The starting design is an antibody Fv of 229 residues, and it has no reliably predicted seat on its target, a MarR family transcriptional regulator from Actinomycetes.

Target sequence: MAEKHRVRLARVYTEPESGEGQRVLADRLWPRGLKKTDPRVGQWLPAVAPSTELRHWYDHKPERFDEFAARYTHELQSGEEAAALDELRSLVSAGPVTLVTATRDVELSHLTVLAKLLG

Starting design: VH: EVQLVESGAEVKKPGSSVKVSCKASGYTFTYHAMHWVRQAPGQGLEWMGGIDFYSVIEYYAQKFQGRVTITADESTSTAYMELSSLRSEDTAVYYCARIPEYSEYVMDVWGQGTTVTVSS VL: QSALTQPASVSGSLGQSVTISCTGTSSNIGFGGVVSWYQQHPGKAPNLMIYENVRASGVSNRFSGSKSGNTASLTISGLQAEDEADYYCSSPDINFKTVFGGGTKLTVL

Structure prediction before any mutation:
Amino acid sequence: MAEKHRVRLARVYTEPESGEGQRVLADRLWPRGLKKTDPRVGQWLPAVAPSTELRHWYDHKPERFDEFAARYTHELQSGEEAAALDELRSLVSAGPVTLVTATRDVELSHLTVLAKLLG
Amino acid sequence: EVQLVESGAEVKKPGSSVKVSCKASGYTFTYHAMHWVRQAPGQGLEWMGGIDFYSVIEYYAQKFQGRVTITADESTSTAYMELSSLRSEDTAVYYCARIPEYSEYVMDVWGQGTTVTVSS
Amino acid sequence: QSALTQPASVSGSLGQSVTISCTGTSSNIGFGGVVSWYQQHPGKAPNLMIYENVRASGVSNRFSGSKSGNTASLTISGLQAEDEADYYCSSPDINFKTVFGGGTKLTVL
Repeated sequence: MAEKHRVRLARVYTEPESGEGQRVLADRLWPRGLKKTDPRVGQWLPAVAPSTELRHWYDHKPERFDEFAARYTHELQSGEEAAALDELRSLVSAGPVTLVTATRDVELSHLTVLAKLLG
Repeated sequence: EVQLVESGAEVKKPGSSVKVSCKASGYTFTYHAMHWVRQAPGQGLEWMGGIDFYSVIEYYAQKFQGRVTITADESTSTAYMELSSLRSEDTAVYYCARIPEYSEYVMDVWGQGTTVTVSS
Repeated sequence: QSALTQPASVSGSLGQSVTISCTGTSSNIGFGGVVSWYQQHPGKAPNLMIYENVRASGVSNRFSGSKSGNTASLTISGLQAEDEADYYCSSPDINFKTVFGGGTKLTVL
């Protein structure tokens, strides 16, 4: 039987903790202020991130989160986003994963949507 | 509607300081960065520095190190740029520009500019 | 000194296409930084036109951007009189500081 591992969420700028497993950066753009060699990023999977248009519309406005989540979930059903989500499912099957983002409020981020889909 | 409104034009003497304000509206101020760019008469754009609220990092161009201070007040959604030890070559239009959290190093909204004239 | 090199001027006739180049180094464009392009009319603030190949909101599809190695390009097709302006490219450098090109004056003939 496939082992199901816990998915954690964090800001990319935090120091790794014991038990976090593989860090996966789920942002379309590279985090400002981090060198490409920064170990806090782990694996960069930009294709799983929301479209640029959706991110601009959302602008982290709490009143838009439910609609953002629905539209992002729809984006993940096809194309390169769907393929990237499948890659992420494989990583979770192989061991613990921590999804990371540069976003200030992780709970109002796309990571919350991904975590729901991975559970 | 996203807007950046800068303070009014200033005339300064050499050796003094100027502090330009940039009041933001229409977006969540603390999720984005504010950067400052100046343009001397007939010249190109010159980046001065900025403050990234989401990473809590301040950046300064080496040319201005020690003379420029960039700050912000979250409660009023206002950013500030202060340039000290002014010289005539600091005569320029000073712009604030937003770098949104979702775009790396892209200045998507600009203030209308503040003209600072340094003369004796 | 500008870390990004642009031609000082380019020109094109109404309805034609022009391309403005922006050449950097491995320490800015070449390290994978996002390249952005700004249009500035006389007396006005710069306006974001495009970053990488993504147009800013409200920007005509006549504007397109591309990047290869250390060089980025802005292409404007179907030139119109209002396209006459100064154009600046920008990129972060390896120390996460912003650099601008020296600017290109576009003349529409």

Every structure here is computed, and every effect on binding is judged from the modelled interface, not measured. Binder residues are marked VH or VL and numbered sequentially along each chain, not by an antibody scheme; unmarked residues are the target's.

## Variant 1: VH 101

Given tyrosine in place of VH Glu101, the variant is expected to fall short of the starting design in binding the target. Neither version of this CDR-H3 loop yields a dependable pose, so contacts cannot explain the difference. The start remains the current lead.

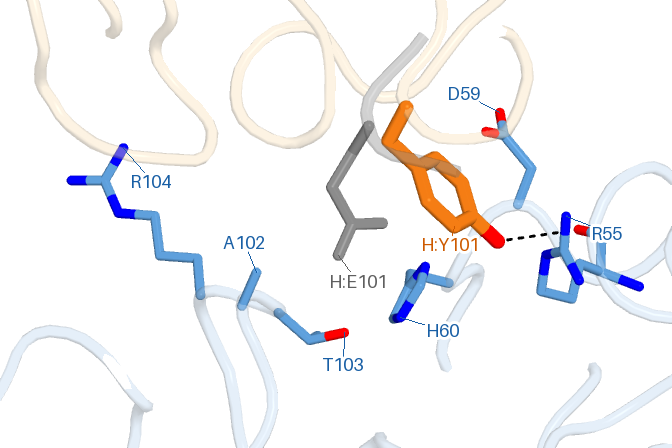
Tyrosine (orange) in place of VH Glu101 (gray), with target residues including Asp59, His60, Thr103 and Arg104 in blue. Only one of the repeated predictions is pictured each time, with dashes for its possible hydrogen bonds; the text counts only contacts that most of the models share.

## Variant 2: VH 104

With proline in place of VH Glu104, the predicted grip on the target is far tighter than before. The Fv now takes a defined position, with this CDR-H3 proline lying against Leu29 and Arg32 in a target loop and its backbone hydrogen-bonding to Arg32. The ring probably supplies a compact nonpolar surface while stiffening CDR-H3. This variant becomes the current lead.

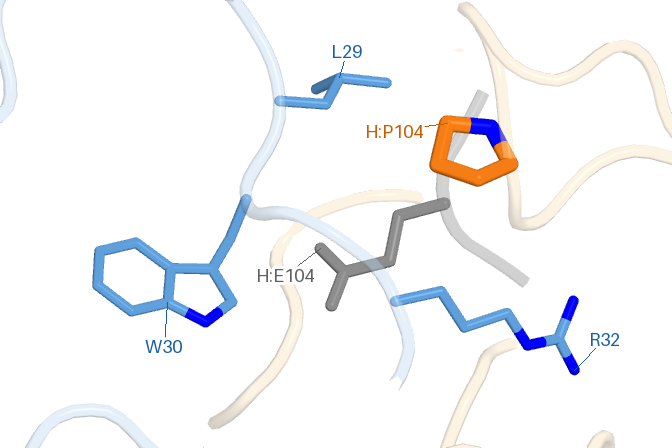
Proline in place of VH Glu104, with target Leu29, Trp30 and Arg32.

## Variant 3: VH 59 and VL 54

The binder with proline in place of VH Tyr59 and glycine in place of VL Val54 is a weaker predicted hit than the current lead. In CDR-H2, the tyrosine rests on Arg32 and hydrogen-bonds to the Gly33 backbone; in CDR-L2, the valine covers Thr52 and Glu53 on a target helix. Neither smaller replacement keeps a lasting contact, and VL Phe96 lets go of Arg32. Either swap could be responsible.

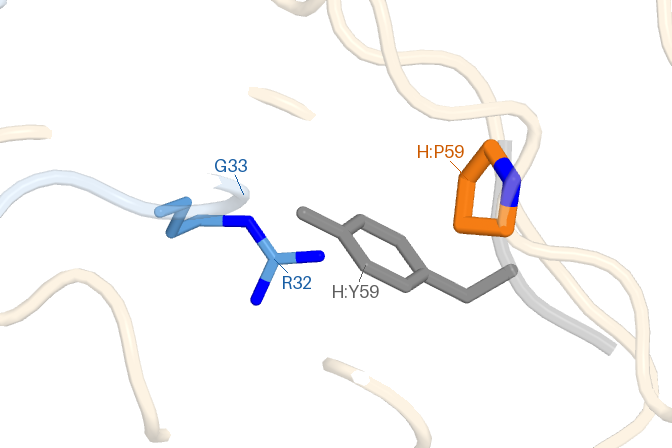
Proline in place of VH Tyr59, with target Arg32 and Gly33.

## Variant 4: VL 57

Isoleucine in place of VL Ser57 amounts to a neutral change in computed binding. The CDR-L2 serine only grazes His56, whereas isoleucine settles against it. Elsewhere, VH His32 meets Asp59 while VH Tyr102 loses its hydrogen bond to that residue. Gains and losses may cancel, and the swap is not kept.

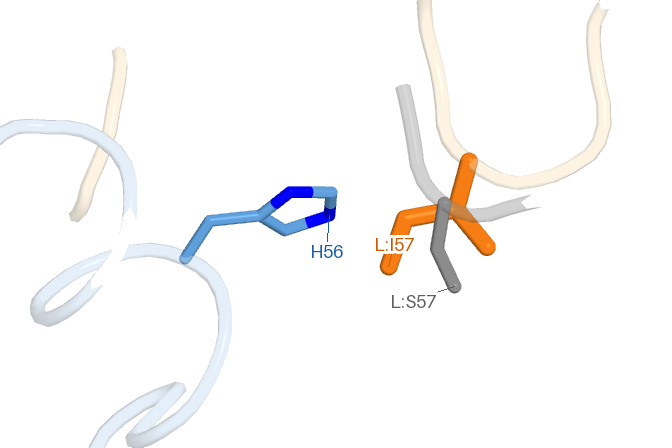
Isoleucine in place of VL Ser57, with target His56.

## Variant 5: VH 98 and VL 54

From what the model says, leucine in place of VH Arg98 with isoleucine in place of VL Val54 likely diminishes binding greatly. In the current lead, the arginine forms a salt bridge with Asp59 from the base of CDR-H3, and the valine sits on Thr52 and Glu53. The variant has no trustworthy pose, and the effects of lost charge and added bulk cannot be separated.

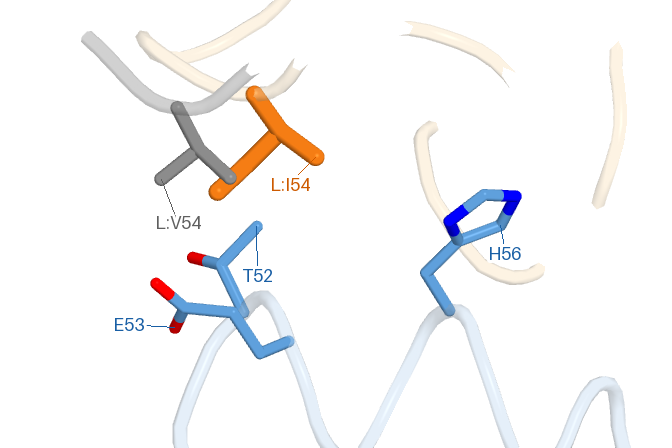
Isoleucine in place of VL Val54, with target Thr52, Glu53 and His56.

## Variant 6: VH 98

Given asparagine in place of VH Arg98, the variant is expected to roughly equal the current lead in binding. The Asp59 salt bridge disappears and hydrogen bonds shift, while VH Tyr105 gains packing with Leu29 and VL Phe96 with Trp30. The bridge therefore looks dispensable, so its loss alone probably does not explain variant 5. The current lead keeps its arginine.

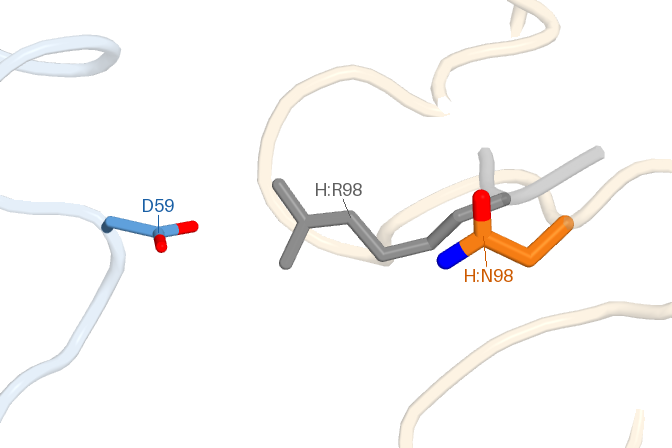
Asparagine in place of VH Arg98, with target Asp59.

## Variant 7: VH 101

With tyrosine in place of VH Glu101, now alongside VH Pro104, predicted affinity decreases sharply. The glutamate lies against Thr103 and hydrogen-bonds to it; with tyrosine, the Fv cannot be placed with confidence. Together with variant 1, this suggests that a flexible acid suits this polar loop better than a bulky ring.

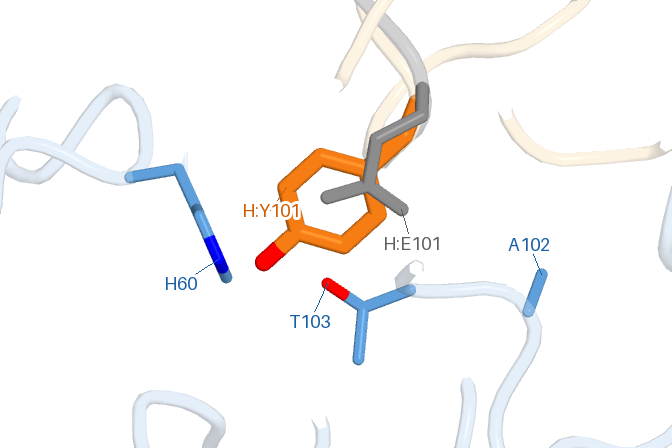
Tyrosine in place of VH Glu101, with target His60, Ala102 and Thr103.

## Variant 8: VH 31 and VL 51

With glutamine in place of VH Tyr31 and tryptophan in place of VL Tyr51, the modelled grip is far looser than before. The CDR-H1 tyrosine lies across Arg104 and Asp105, hydrogen-bonding to the latter. The VL framework tyrosine covers Thr52 and His56 and hydrogen-bonds to the histidine. The pose becomes uncertain, perhaps because at least one site needs tyrosine's combination of ring and hydroxyl.

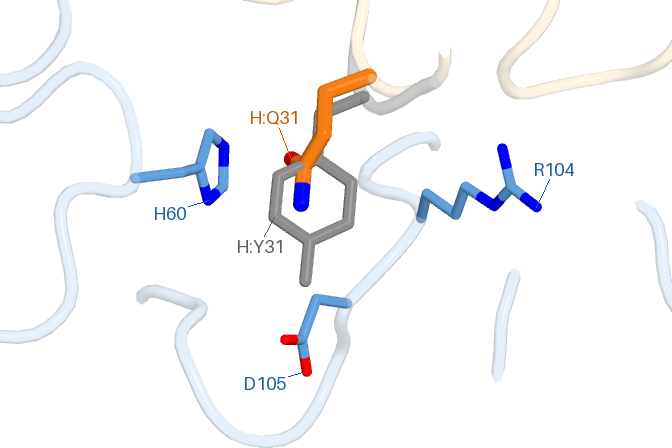
Glutamine in place of VH Tyr31, with target His60, Arg104 and Asp105.

## Variant 9: VH 55

The binder with methionine in place of VH Ser55 is a much weaker predicted hit than the current lead. The small CDR-H2 serine tucks against Tyr13, whereas the variant finds no settled position. There may be too little room for a long side chain.

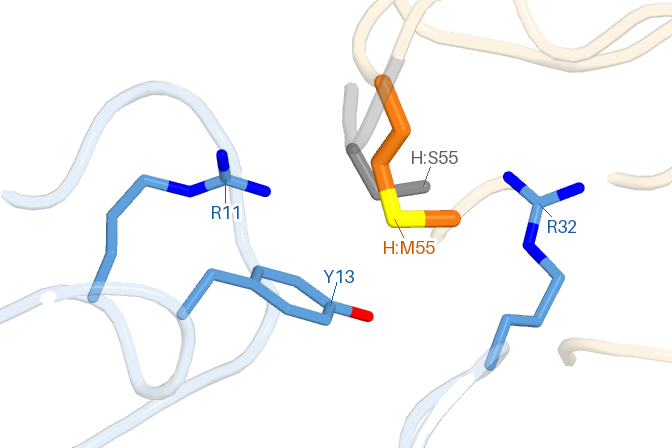
Methionine in place of VH Ser55, with target Arg11, Tyr13 and Arg32.

## Variant 10: VL 96

Methionine in place of VL Phe96 is a setback for computed binding. The CDR-L3 phenylalanine spans Arg32, Gly33 and Leu34, and its backbone hydrogen-bonds to Arg32. Methionine reaches Trp30 but gives up Leu34 and that bond, and VH Glu101 loses its bond to Thr103. Despite some new contacts elsewhere, a flat ring seems to brace this loop better than a flexible chain.

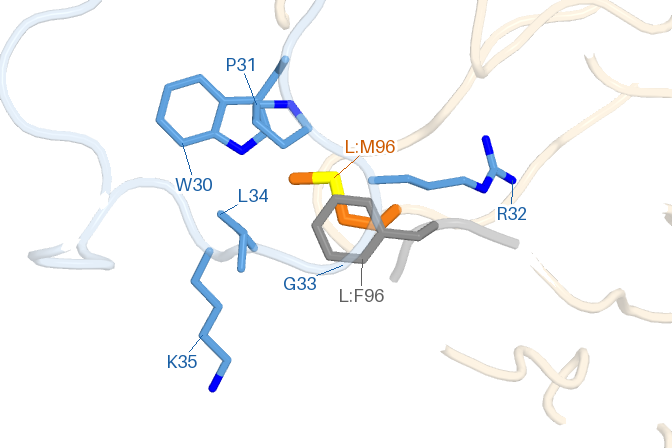
Methionine in place of VL Phe96, with the target stretch from Trp30 to Lys35.

## Variant 11: VH 102 and VH 103

According to the model, threonine in place of VH Tyr102 with tyrosine in place of VH Ser103 likely weakens binding severely. The original tyrosine stretches over Arg55, His56, Asp59 and His60, hydrogen-bonding to Asp59 and, through its backbone, to Arg55. The serine just brushes Leu29 and Arg55. No reliable pose survives; moving the ring along CDR-H3 may strip one site, crowd the other, or both.

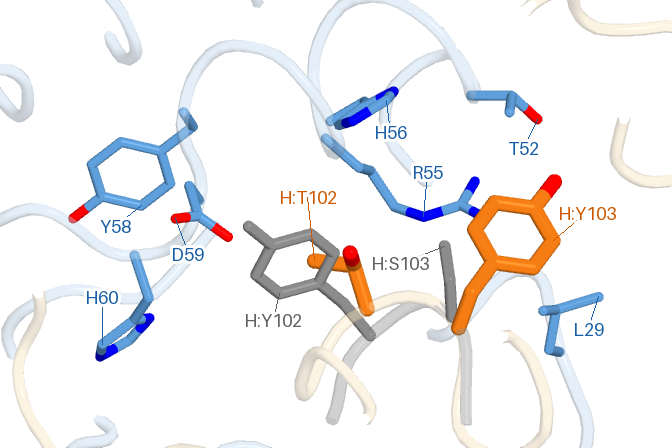
Threonine in place of VH Tyr102 and tyrosine in place of VH Ser103, laid onto the earlier design's pose, with target residues including Leu29, Arg55, His56 and Asp59.

## Variant 12: VH 59 and VL 54

With glutamine in place of VH Tyr59 and asparagine in place of VL Val54, predicted affinity decreases. Glutamine hydrogen-bonds to Arg32 but lacks the tyrosine's packing, and asparagine only skims Thr52 and Glu53. VH Tyr102 also loses its bond to Asp59. As in variant 3, reduced packing is a plausible cause, though neither swap is tested alone.

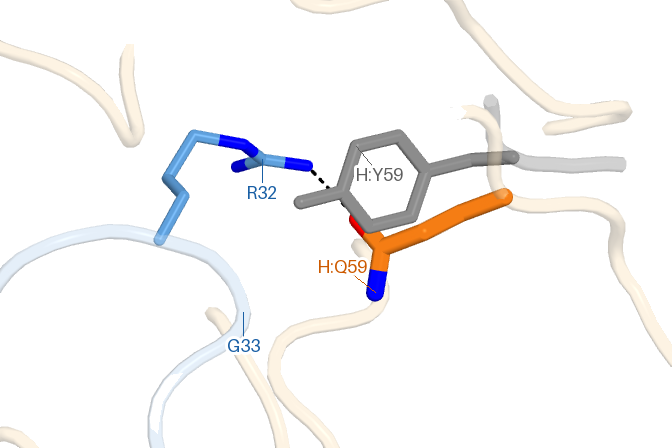
Glutamine in place of VH Tyr59, with target Arg32 and Gly33.

## Variant 13: VH 55

Given proline in place of VH Ser55, the variant is expected to surpass the current lead in binding. Proline rests on Tyr13 as serine does, but the surroundings shift: VH His35 and VH Asp52 engage Arg32, and VH Glu101 hydrogen-bonds to the Arg104 backbone. Some contacts go, including the VH Arg98 salt bridge. The compact ring may fit where methionine does not and hold CDR-H2 in a useful shape. This variant becomes the current lead.

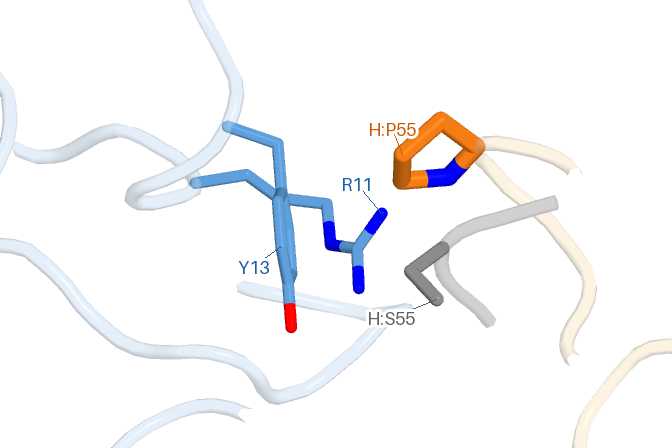
Proline in place of VH Ser55, with target Arg11 and Tyr13.

## Variant 14: VH 99

With glutamate in place of VH Ile99, the predicted grip is much looser than before. The CDR-H3 isoleucine hardly reaches Arg32, whereas glutamate forms a salt bridge with it. However, VH His35 loses its bond to Arg32, and VH Glu101 loses its Thr103 packing and Arg104 backbone bond. Burying a charge and disturbing these contacts may cost more than the bridge returns.

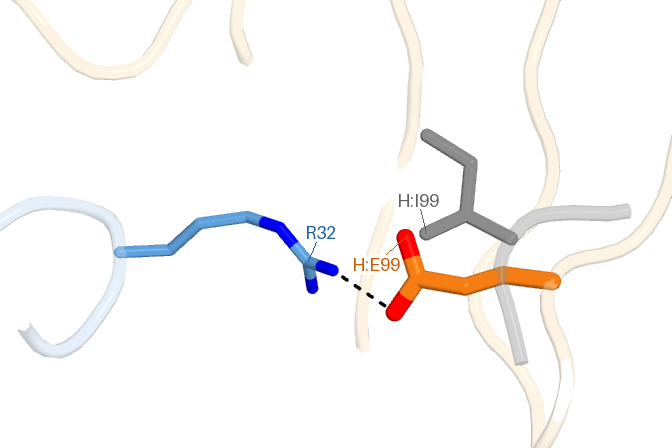
Glutamate in place of VH Ile99, with target Arg32.

## Variant 15: VL 32 and VL 92

The binder with alanine in place of VL Gly32 and threonine in place of VL Pro92 is a stronger predicted hit than the current lead. Neither original residue holds a steady contact. The CDR-L1 alanine now grazes Leu29 and the CDR-L3 threonine grazes Arg32, while VH His35 and VH Tyr105 lose contacts with Arg32. These changes do not explain the gain or single out either swap. Both are kept.

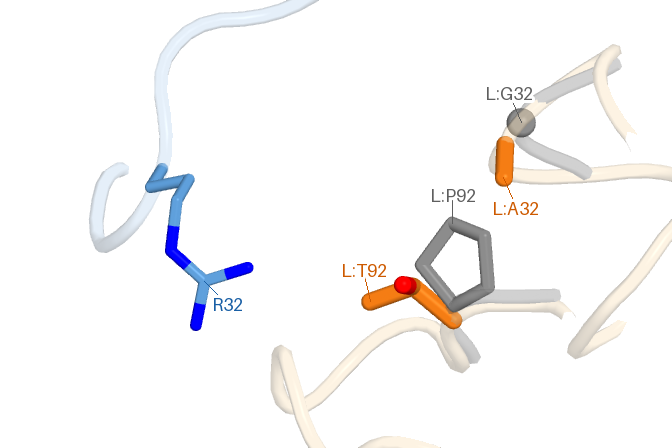
Threonine in place of VL Pro92 and alanine in place of VL Gly32, with target Arg32.

## The resulting design

Variant 15 is the best overall, carrying VH Pro55, VH Pro104, VL Ala32 and VL Thr92. It has a confidently modelled interface and is predicted to bind far better than the start.

Final design: VH: EVQLVESGAEVKKPGSSVKVSCKASGYTFTYHAMHWVRQAPGQGLEWMGGIDFYPVIEYYAQKFQGRVTITADESTSTAYMELSSLRSEDTAVYYCARIPEYSPYVMDVWGQGTTVTVSS VL: QSALTQPASVSGSLGQSVTISCTGTSSNIGFAGVVSWYQQHPGKAPNLMIYENVRASGVSNRFSGSKSGNTASLTISGLQAEDEADYYCSSTDINFKTVFGGGTKLTVL

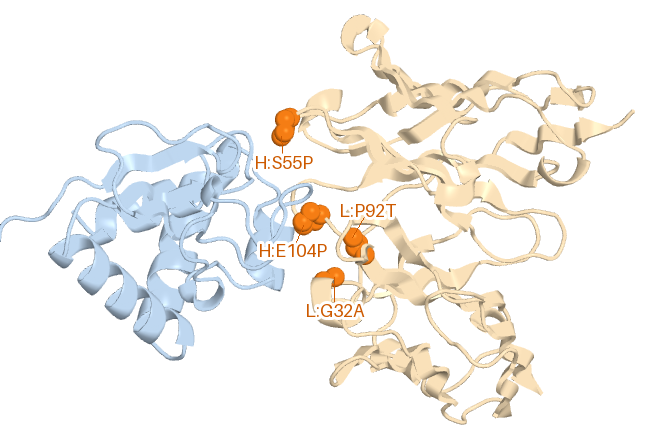
The final complex, with the target in pale blue, the binder in pale orange and side chains that differ from the start as orange spheres.

## What this target wants

On the target loop from Leu29 to Leu34, the predictions favor rings: proline at VH 104, the largest single gain, and phenylalanine at VL 96. VH Tyr105 adds packing there, and VH Asp52 pairs with Arg32.

The stretch from Thr52 to Asp59 is held by VH Tyr102, VL Tyr51 and VL Val54, with VL Glu52 pairing with Arg55. The predictions favor keeping these tyrosines and the valine, as well as VH Tyr31 and VH Tyr59, although that evidence comes only from paired swaps. Near His60, Thr103 and Arg104 they favor glutamate at VH 101, and against Tyr13 a compact residue at VH 55, preferably proline.

They disfavor a long side chain at VH 55, a bulky ring at VH 101 and an acid at VH 99. Extra packing at VL 57 and the salt bridge from VH 98 appear to matter little, so a contact is best judged by what happens to the interface around it.